# Side-chain substitutions in a minibinder against a Holliday junction resolvase

The target was a Holliday junction resolvase from unclassified Caudoviricetes.

Target sequence: MAKRNDCGRVGHEFEDKLKEIFSKLKRKYKFDFHRFTDSKAAGRMVNPQPGDFMISFKDDKSSNHVIIVEAKASEEKESLRACAAGHISAQQLGKHKAWLRSGGSAQFWFYCESTGQVELWDSAHVVAQRSDGKPLDLNARIAVFDYLTLEEELINHLKIGK

Starting binder sequence: MLRSPREVMRVIARVLLRVLGNNIDVQRRKKKSFPVEVDEEELERVLEEIARSEEKRVEVRLKNVRITVEREDKVYYVDLEPVEESS

Predicted starting complex, target first:
């Protein structure tokens, strides 16, 4: 019970950090974003949101990219099984499945406060492992970045164009 | 200068992932808060040696902290403990 309250704090901190980074990228690069509203805040089910952020950018070869990002955070590093099971609601799972089936791109970004690492995971893998009750496979992890230099690492990884 | 176990842990994770690649996991086990005084560049040099070691378990003392890195398959477990008084 008490540990989940701390996870809520870290989760908000991570989302705020991402908003700060994305705002800077929007000003300096061919990049835009939208932060989805918290669907639970209103207690209404009118328009469930597909994730926490949508980012849109051109890479350094002028190819367009749109990625739905689900941001998760924890104080301690969770096991690969717990990551798949513990932070992904059935609603989020369904939304990601629909987005992916239509050809969309989506990722889960996990921040671990104690190690300062941000992991990028492809949603197709996370959804599949969660649906099968299996742990995440480290071989499927896209990238791991240092929280303190996250902006620079995202620019380099995504090849964000100016 | 690193001042906390959290700051030390972040450098450990960063260096190990850089040297060993994206196919490992780094976890901290003993979560304790205590004052630390560790030079970051020295820690990085030590960690590069640890990362290249074939040893399953390595223990290093850096000033007032004892760092233990234990490998189990692709998971690297890290213990950070204050240095006990020997005299």
């Amino acid at each position: 019970m008490a540990k989940r309250n701390d996870c809520g704090r870290v989760g908000h901190e991570f989302e705020d950090k991402l908003k700060e980074i994305f705002s800077k990228l929007k000003r300096k690069y061919k990049f835009d974003f939208h932060r989805f509203t918290d669907s639970k805040a209103a207690g209404r089910m009118v328009n469930p949101q597909p994730g926490d952020f949508m980012i849109s950018f051109k890479d350094d070869k002028s190819s367009n990219h749109v990625i739905i990002v689900e941001a998760k955070a924890s104080e301690e590093k969770e096991s690969l099984r717990a990551c798949a099971a513990g932070h992904i609601s059935a609603q989020q799972l369904g939304k990601h499945k629909a987005w992916l089936r239509s050809g969309g791109s989506a990722q889960f970004w996990f921040y671990c406060e104690s190690t300062g690492q941000v992991e990028l995971w492809d949603s197709a893998h996370v959804v599949a492992q969660r649906s099968d009750g299996k742990p995440l496979d480290l071989n499927a992890r896209i990238a791991v970045f240092d929280y303190l230099t996250l902006e620079e690492e995202l620019i380099n990884h995504l090849k964000i164009g100016k | 200068m690193l001042r906390s176990p959290r700051e030390v842990m972040r450098v450990i994770a960063r260096v190990l992932l850089r040297v060993l690649g994206n196919n490992i996991d780094v976890q901290r086990r003993k979560k304790k808060s205590f004052p630390v005084e560790v030079d970051e560049e020295e820690l990085e040099r030590v960690l590069e040696e640890i990362a290249r070691s074939e040893e399953k378990r390595v223990e290093v003392r850096l000033k007032n902290v004892r760092i233990t890195v234990e490998r189990e398959d692709k998971v690297y477990y890290v213990d950070l403990e204050p240095v006990e008084e020997s005299s």

Every structure and binding outcome below was predicted from a modelled interface, and none was measured.

## Mutant 1

The binder first received p.Met9Phe + p.Leu17Tyr + p.Asp25Glu. On its first helix, Met9 had rested against target Thr115, and Leu17 against target Gln117 and Val144. On its first strand, Asp25 had paired with target Lys77, touched Leu138 and lain near the like-charged Glu119.

This form was predicted to grip the target more tightly and became the parent sequence. Phe9 reached target Ser114 as well as Thr115, Tyr17 kept the leucine's partners, and Glu25 formed a salt bridge with target Arg81, although binder Arg14 lost its bridge to target Asp146. Broader aromatic packing and a better-placed carboxylate may both have helped.

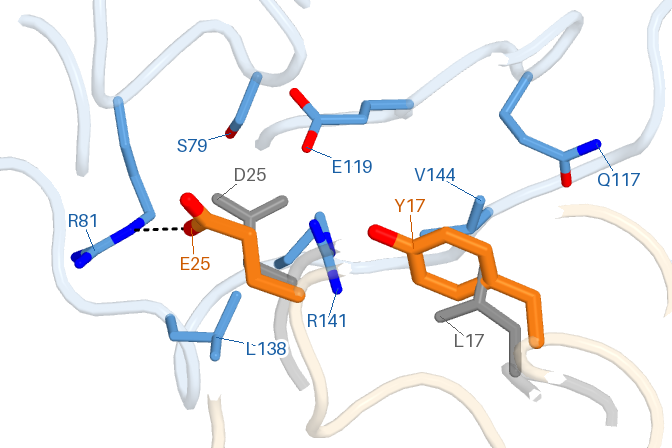
Substitutions p.Asp25Glu + p.Leu17Tyr, with old side chains gray, new ones orange, and target residues including Arg81, Gln117 and Val144 blue. Throughout, dashed lines are the polar contacts of just the one model drawn; the text counts only contacts that most of the models share.

## Mutant 2

Next came p.Arg6Asn + p.Asn22Asp + p.Ile24Val. Binder Arg6, on the helix, had formed salt bridges with target Glu76 and Glu113. In the following loop, Asn22 had hydrogen-bonded to the target backbone at Arg141, Ile142 and Val144, and the Ile24 backbone to target Arg141.

With these in place, the modelled binder fell far short of the parent sequence and had no reliable pose. Aspartate cannot donate hydrogen bonds as asparagine does, which may have contributed.

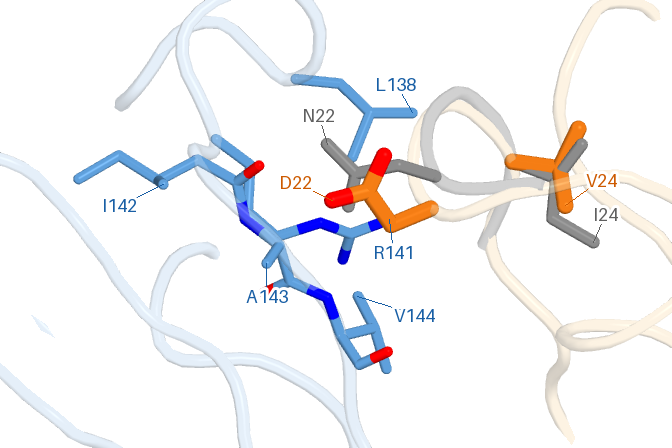
Substitutions p.Asn22Asp + p.Ile24Val, overlaid on the parent pose beside target Arg141, Ile142 and Val144.

## Mutant 3

The set p.Arg6Trp + p.Tyr17Gln + p.Lys31Arg replaced the binder's salt-bridging Arg6, its tyrosine against target Gln117 and Val144, and a loop lysine paired with target Glu76 and Glu78.

Taken as a whole, the variant was expected to bind far less tightly than the parent sequence. Its placement was uncertain. Since position 31 stayed positive, the lost charge at 6 and lost ring at 17 seemed likelier causes.

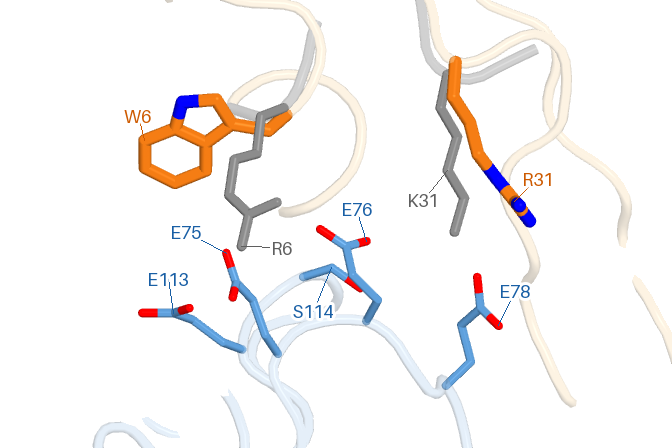
Substitutions p.Arg6Trp + p.Lys31Arg, overlaid on the parent pose near target Glu76, Glu78 and Glu113.

## Mutant 4

In p.Tyr17Phe + p.Ile24Met + p.Glu25Lys, the affected binder residues had respectively touched target Gln117 and Val144, bonded through the backbone to Arg141, and paired with Arg81.

When these were introduced, predicted binding weakened greatly, and no dependable complex emerged. A lysine facing target Arg81 would plausibly turn attraction into repulsion, though the other substitutions could have shared the blame.

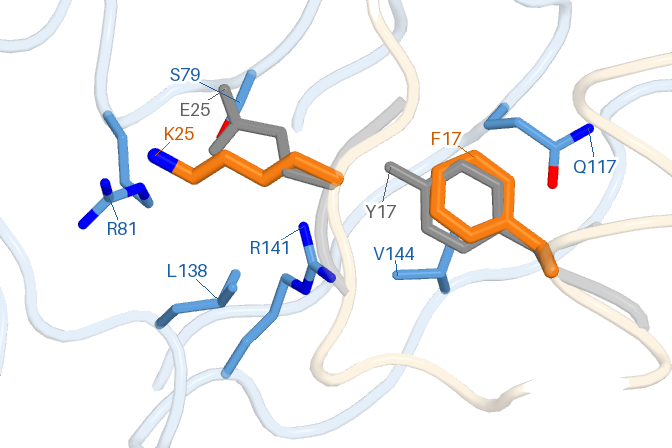
Substitutions p.Tyr17Phe + p.Glu25Lys, superimposed on the parent pose near target Arg81, Gln117 and Val144.

## Mutant 5

This mutant combined p.Phe9Leu + p.Arg14Lys + p.Arg28Lys. Binder Phe9 had covered target Ser114 and Thr115, Arg14 had leaned on target Asp146, and the strand backbone at Arg28 had bonded to target Glu78.

With the binder carrying these, its computed affinity fell steeply. Leu9 kept only target Thr115, and Lys14 merely grazed target Gln117 and Asp146. Lys28 paired with target Glu76, but binder Arg6 lost its bridge to that residue, as did Lys31 to target Glu78. Conserving charge apparently did not compensate for altered shape.

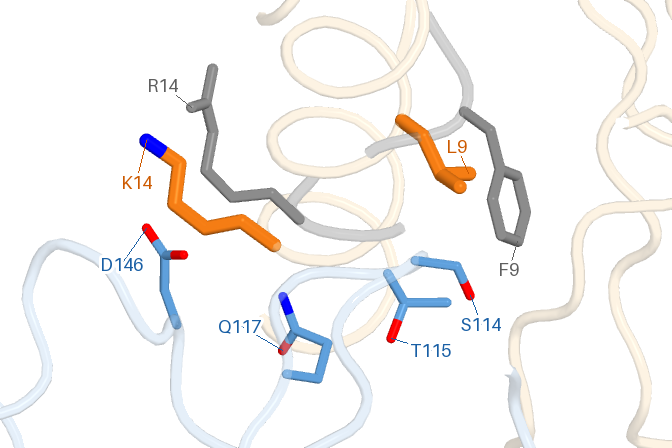
Substitutions p.Phe9Leu + p.Arg14Lys with target Ser114, Thr115, Gln117 and Asp146.

## Mutant 6

The binder helix received p.Phe9Ile + p.Ala13Leu + p.Arg14Glu. Its Phe9 and Ala13 had both lain against target Thr115, and Arg14 against target Asp146.

This form was predicted to grip far less tightly and could not be positioned with confidence. Glu14 may have repelled target Asp146, while leucine may have crowded the space that alanine occupied.

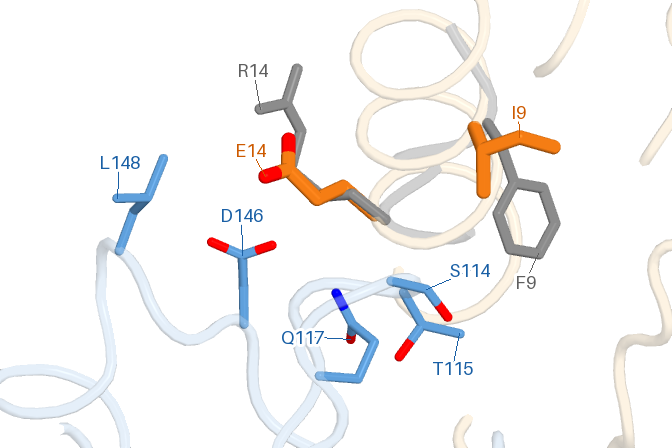
Substitutions p.Arg14Glu + p.Phe9Ile, overlaid on the parent pose near target Ser114, Thr115 and Asp146.

## Mutant 7

Before p.Arg6Glu + p.Asn23Leu + p.Lys31Asp, binder Arg6 and Lys31 had between them engaged target Glu76, Glu78 and Glu113. Binder Asn23 had hydrogen-bonded to target Asn139.

With the substitutions in place, the modelled binder greatly underperformed the parent sequence and lacked a credible pose. Repulsion between the new carboxylates and the target's acidic loops was a likely cause.

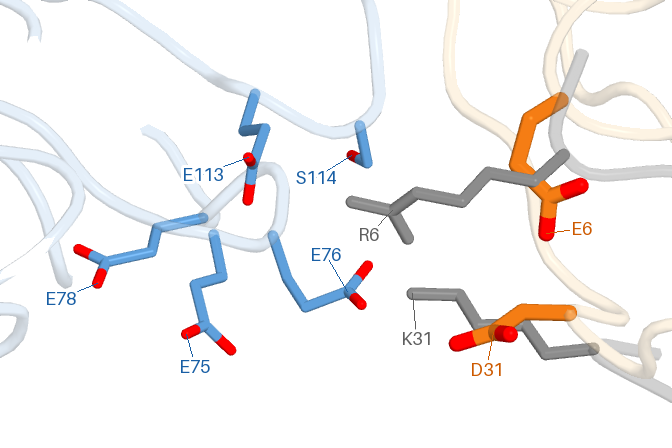
Substitutions p.Arg6Glu + p.Lys31Asp with target Glu76, Glu78 and Glu113.

## Mutant 8

The next set was p.Arg10Pro + p.Val26Ile + p.Gln27Leu. Binder Arg10 had rested on target Gly116, while the binder's strand residues Val26 and Gln27 had only brushed target Glu78, with Val26 also skimming target Thr115.

Overall, this variant was expected to bind much less tightly than the parent sequence. No trustworthy arrangement was found. Proline, which lacks a backbone amide hydrogen, may have distorted the helix.

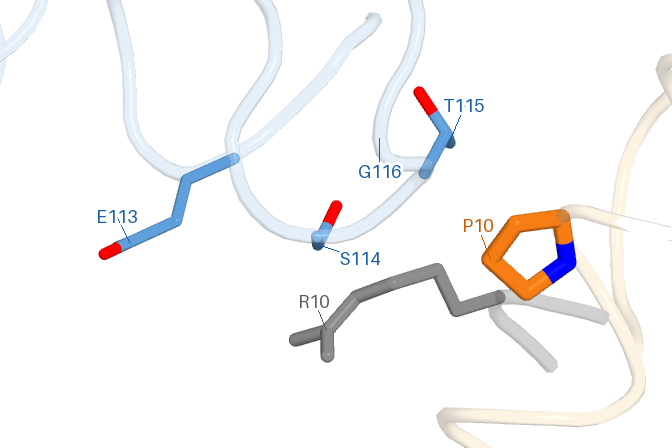
Substitution p.Arg10Pro beside target Glu113 through Gly116.

## Mutant 9

The substitutions p.Arg6Ala + p.Phe9Met + p.Ala13Ile altered one face of the binder helix. There Arg6 had paired with target Glu76 and Glu113, and Phe9 and Ala13 had met target Thr115.

Once they were introduced, predicted binding weakened sharply, leaving the pose unresolved. The lost charge, the lost ring or a bulky β-branched residue in the helix could each have contributed.

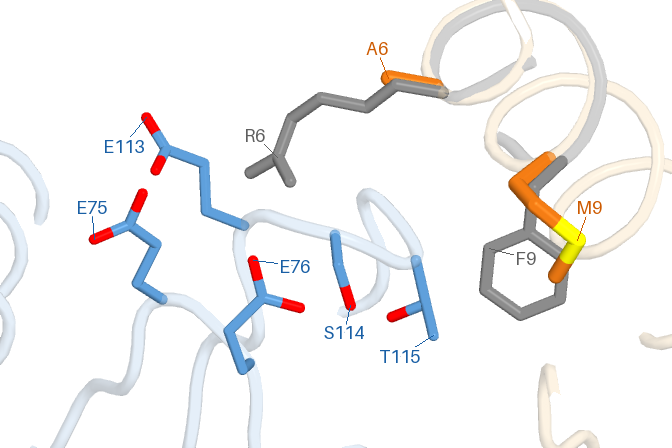
Substitutions p.Arg6Ala + p.Phe9Met, superimposed on the parent pose near target Glu76, Glu113 and Thr115.

## Mutant 10

In p.Ala13Gly + p.Ile24Val + p.Gln27Ser, each binder side chain became smaller. The originals had respectively touched target Thr115, bonded through the backbone to Arg141, and grazed Glu78.

For a binder carrying these, computed affinity dropped greatly, and no firm placement emerged. Glycine may have loosened the helix, and valine may have given the loop less support.

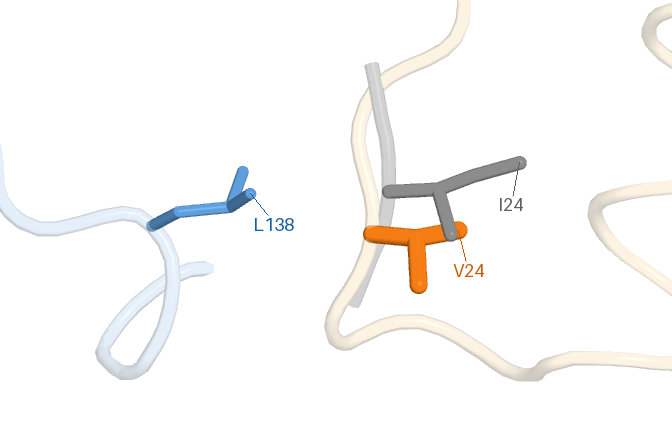
Substitution p.Ile24Val beside target Leu138.

## Mutant 11

This mutant carried p.Phe9Leu + p.Asn23Asp + p.Gln27Val. Binder Phe9 had contacted target Ser114 and Thr115, Asn23 had bonded to target Asn139, and Gln27 had skimmed target Glu78.

This form was predicted to hold the target far less tightly. Leu9 retained the ring's partners, but Asp23 lost the hydrogen bond and Val27 made no lasting contact. Binder Lys31 also lost its bridge to target Glu76, and binder Lys74 its packing against target Leu138. Several small losses probably added up.

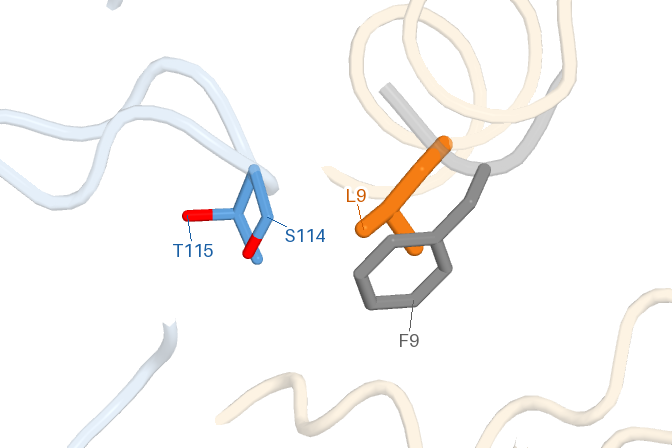
Substitution p.Phe9Leu with target Ser114 and Thr115.

## Mutant 12

The set p.Arg6Lys + p.Asn22Arg + p.Lys31Arg replaced the binder's partners for target Glu76, Glu78 and Glu113, along with the asparagine bonded to the target backbone between Arg141 and Val144.

With these in place, the binder was predicted to outbind the parent sequence, which it then replaced. Arg22 kept hydrogen bonds to target Arg141 and Ile142 and lay against Val144. Arg31 paired with target Glu78 while touching Glu76 and bonding to its backbone. Lys6 made no persistent contact, so salt bridges there appeared dispensable in this setting. Arginine's reach and hydrogen-bonding capacity at 22 and 31 may have explained the gain, but no substitution was tested alone.

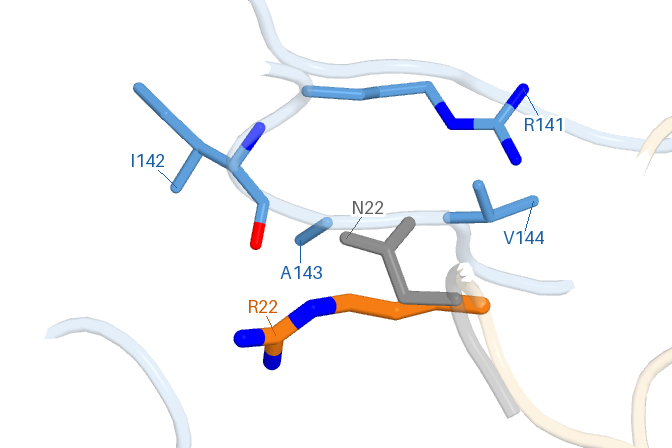
Substitution p.Asn22Arg beside target Arg141 through Val144.

## Mutant 13

Next came p.Asn23Asp + p.Ile24Val + p.Gln27Val. In the new parent sequence, Asn23 had lightly touched target Leu138, Asn139 and Arg141, the Ile24 backbone had bonded to target Arg141, and Gln27 had rested on target Glu78.

Taken together, these were expected to make binding far weaker. Val27 only grazed target Glu78, while the other positions kept their contacts. So small a change at the interface did not explain so large a loss.

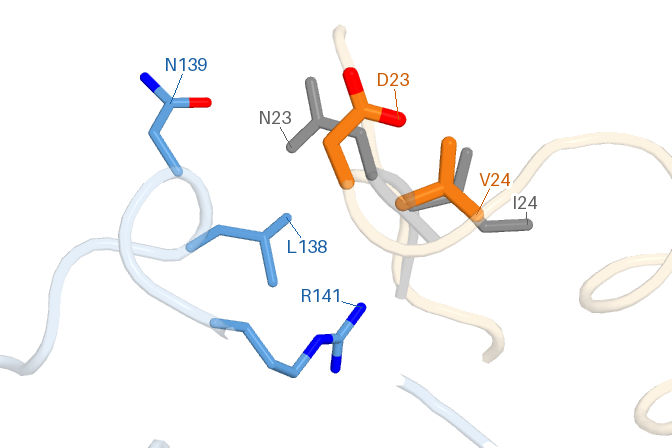
Substitutions p.Asn23Asp + p.Ile24Val with target Leu138, Asn139 and Arg141.

## Mutant 14

Before p.Phe9His + p.Arg31Lys + p.Lys74Phe, binder Phe9 had touched target Glu78, Ser114 and Thr115, and Arg31 had held target Glu76 and Glu78. Lys74, in a binder loop, had met target Leu138 and hydrogen-bonded to Asn139.

When these were introduced, modelled binding weakened greatly. His9 retained only target Thr115, Lys31 only target Glu76, and Phe74 only target Leu138. The backbone bond from binder Arg28 to target Glu78 also vanished, suggesting that release of this glutamate mattered.

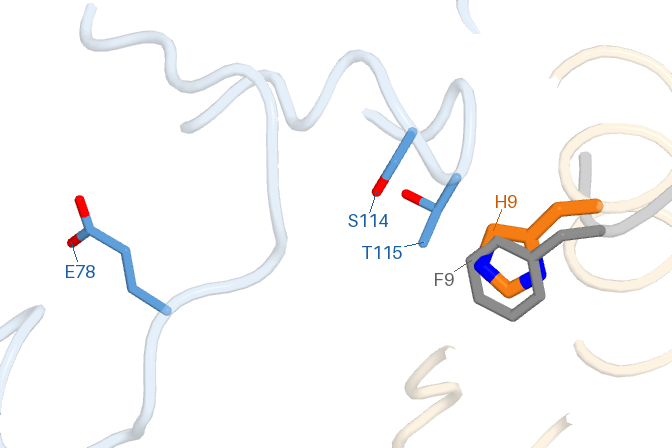
Substitution p.Phe9His with target Glu78, Ser114 and Thr115.

## Mutant 15

The set p.Arg14Glu + p.Arg28Leu + p.Arg31Gln replaced binder arginines that had respectively touched target Asp146, bonded through the backbone to Glu78, and engaged Glu76 and Glu78.

With the binder carrying these, its predicted affinity fell steeply, and its position became uncertain. Removing so much positive charge opposite acidic target residues was the probable cause.

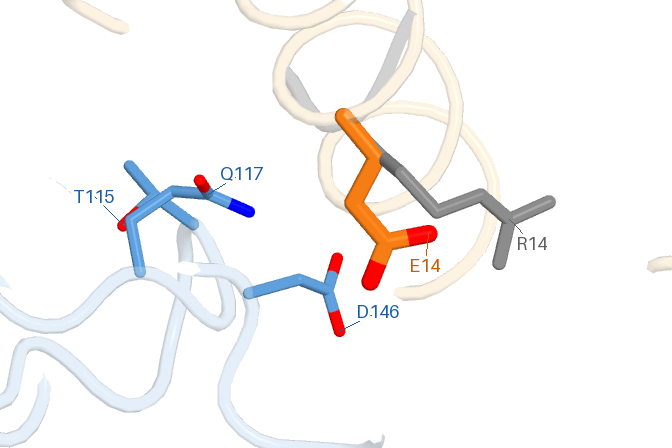
Substitution p.Arg14Glu, overlaid on the parent pose near target Thr115, Gln117 and Asp146.

## Mutant 16

This mutant combined p.Tyr17Arg + p.Arg22Leu + p.Arg28Ala. Binder Tyr17 and Arg22 had both lain against target Val144, and the Arg28 backbone had bonded to target Glu78.

This form was predicted to grip much less tightly, with no convincing pose. Arginine may have been a poor replacement for the ring at 17, and leucine at 22 offered no side-chain hydrogen bond.

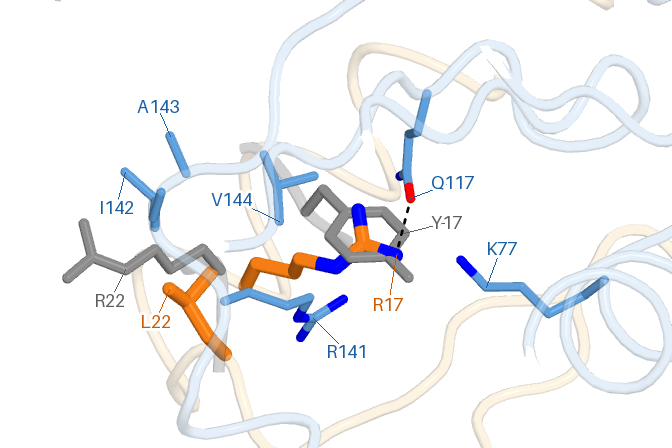
Substitutions p.Tyr17Arg + p.Arg22Leu with target Gln117, Arg141, Ile142 and Val144.

## Mutant 17

Before p.Arg10Asn + p.Tyr17Ser + p.Arg22Val, binder Arg10 and Arg22 had bonded to the target backbone at Glu113 and Ile142, respectively. Binder Tyr17 had covered target Gln117 and Val144.

With the substitutions in place, the modelled binder fell far behind the parent sequence and could not be placed reliably. The shorter side chains probably failed to reach those partners.

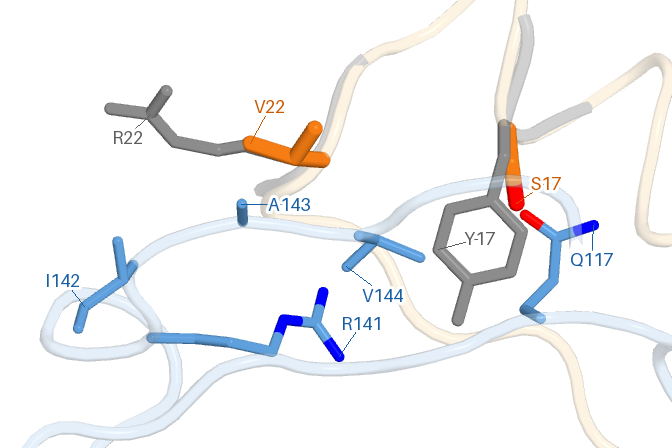
Substitutions p.Arg22Val + p.Tyr17Ser, superimposed on the parent pose near target Gln117, Ile142 and Val144.

## What the predictions favored

Mutant 12 was the best design and was predicted to bind far better than the start. It carried p.Arg6Lys + p.Met9Phe + p.Leu17Tyr + p.Asn22Arg + p.Asp25Glu + p.Lys31Arg.

Final binder sequence: MLRSPKEVFRVIARVLYRVLGRNIEVQRRKRKSFPVEVDEEELERVLEEIARSEEKRVEVRLKNVRITVEREDKVYYVDLEPVEESS

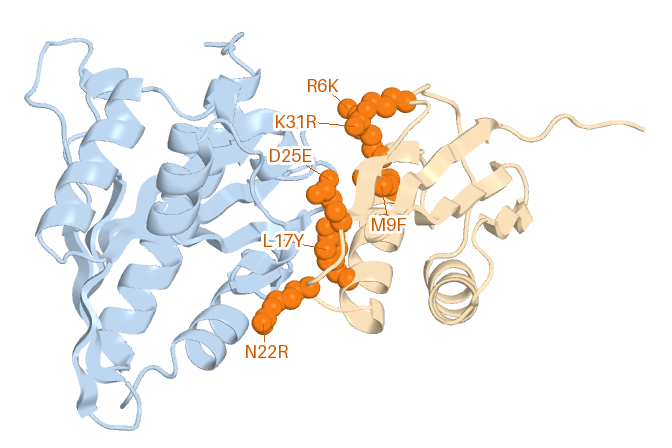
The whole final complex, with the target pale blue, the binder pale orange and side chains that differ from the start as orange spheres.

Because substitutions always came in groups, preferences at single positions remained inferences. On the binder helix, the predictions favored phenylalanine at 9 and a small alanine at 13 against target Thr115, tyrosine at 17 against target Gln117 and Val144, and arginines at 10 and 14 reaching target Glu113 and Asp146.

Beyond the helix, they favored a long hydrogen-bond donor, arginine, at 22 beside target Ile142, and glutamate at 25 opposite target Arg81. Binder Gln27, Arg28 and Arg31 held the target's acidic loop around Glu78, the binder backbone at 22 and 24 bonded to target Arg141, and binder Lys74 met target Leu138 and Asn139.

The predictions disfavored combinations that put acids at binder positions 6, 14, 22, 23 or 31, a positive charge at 25, or proline or glycine in the helix. They also went against sets that enlarged Ala13, replaced Ile24 or Gln27, or exchanged Phe9 or Tyr17 for non-aromatic side chains.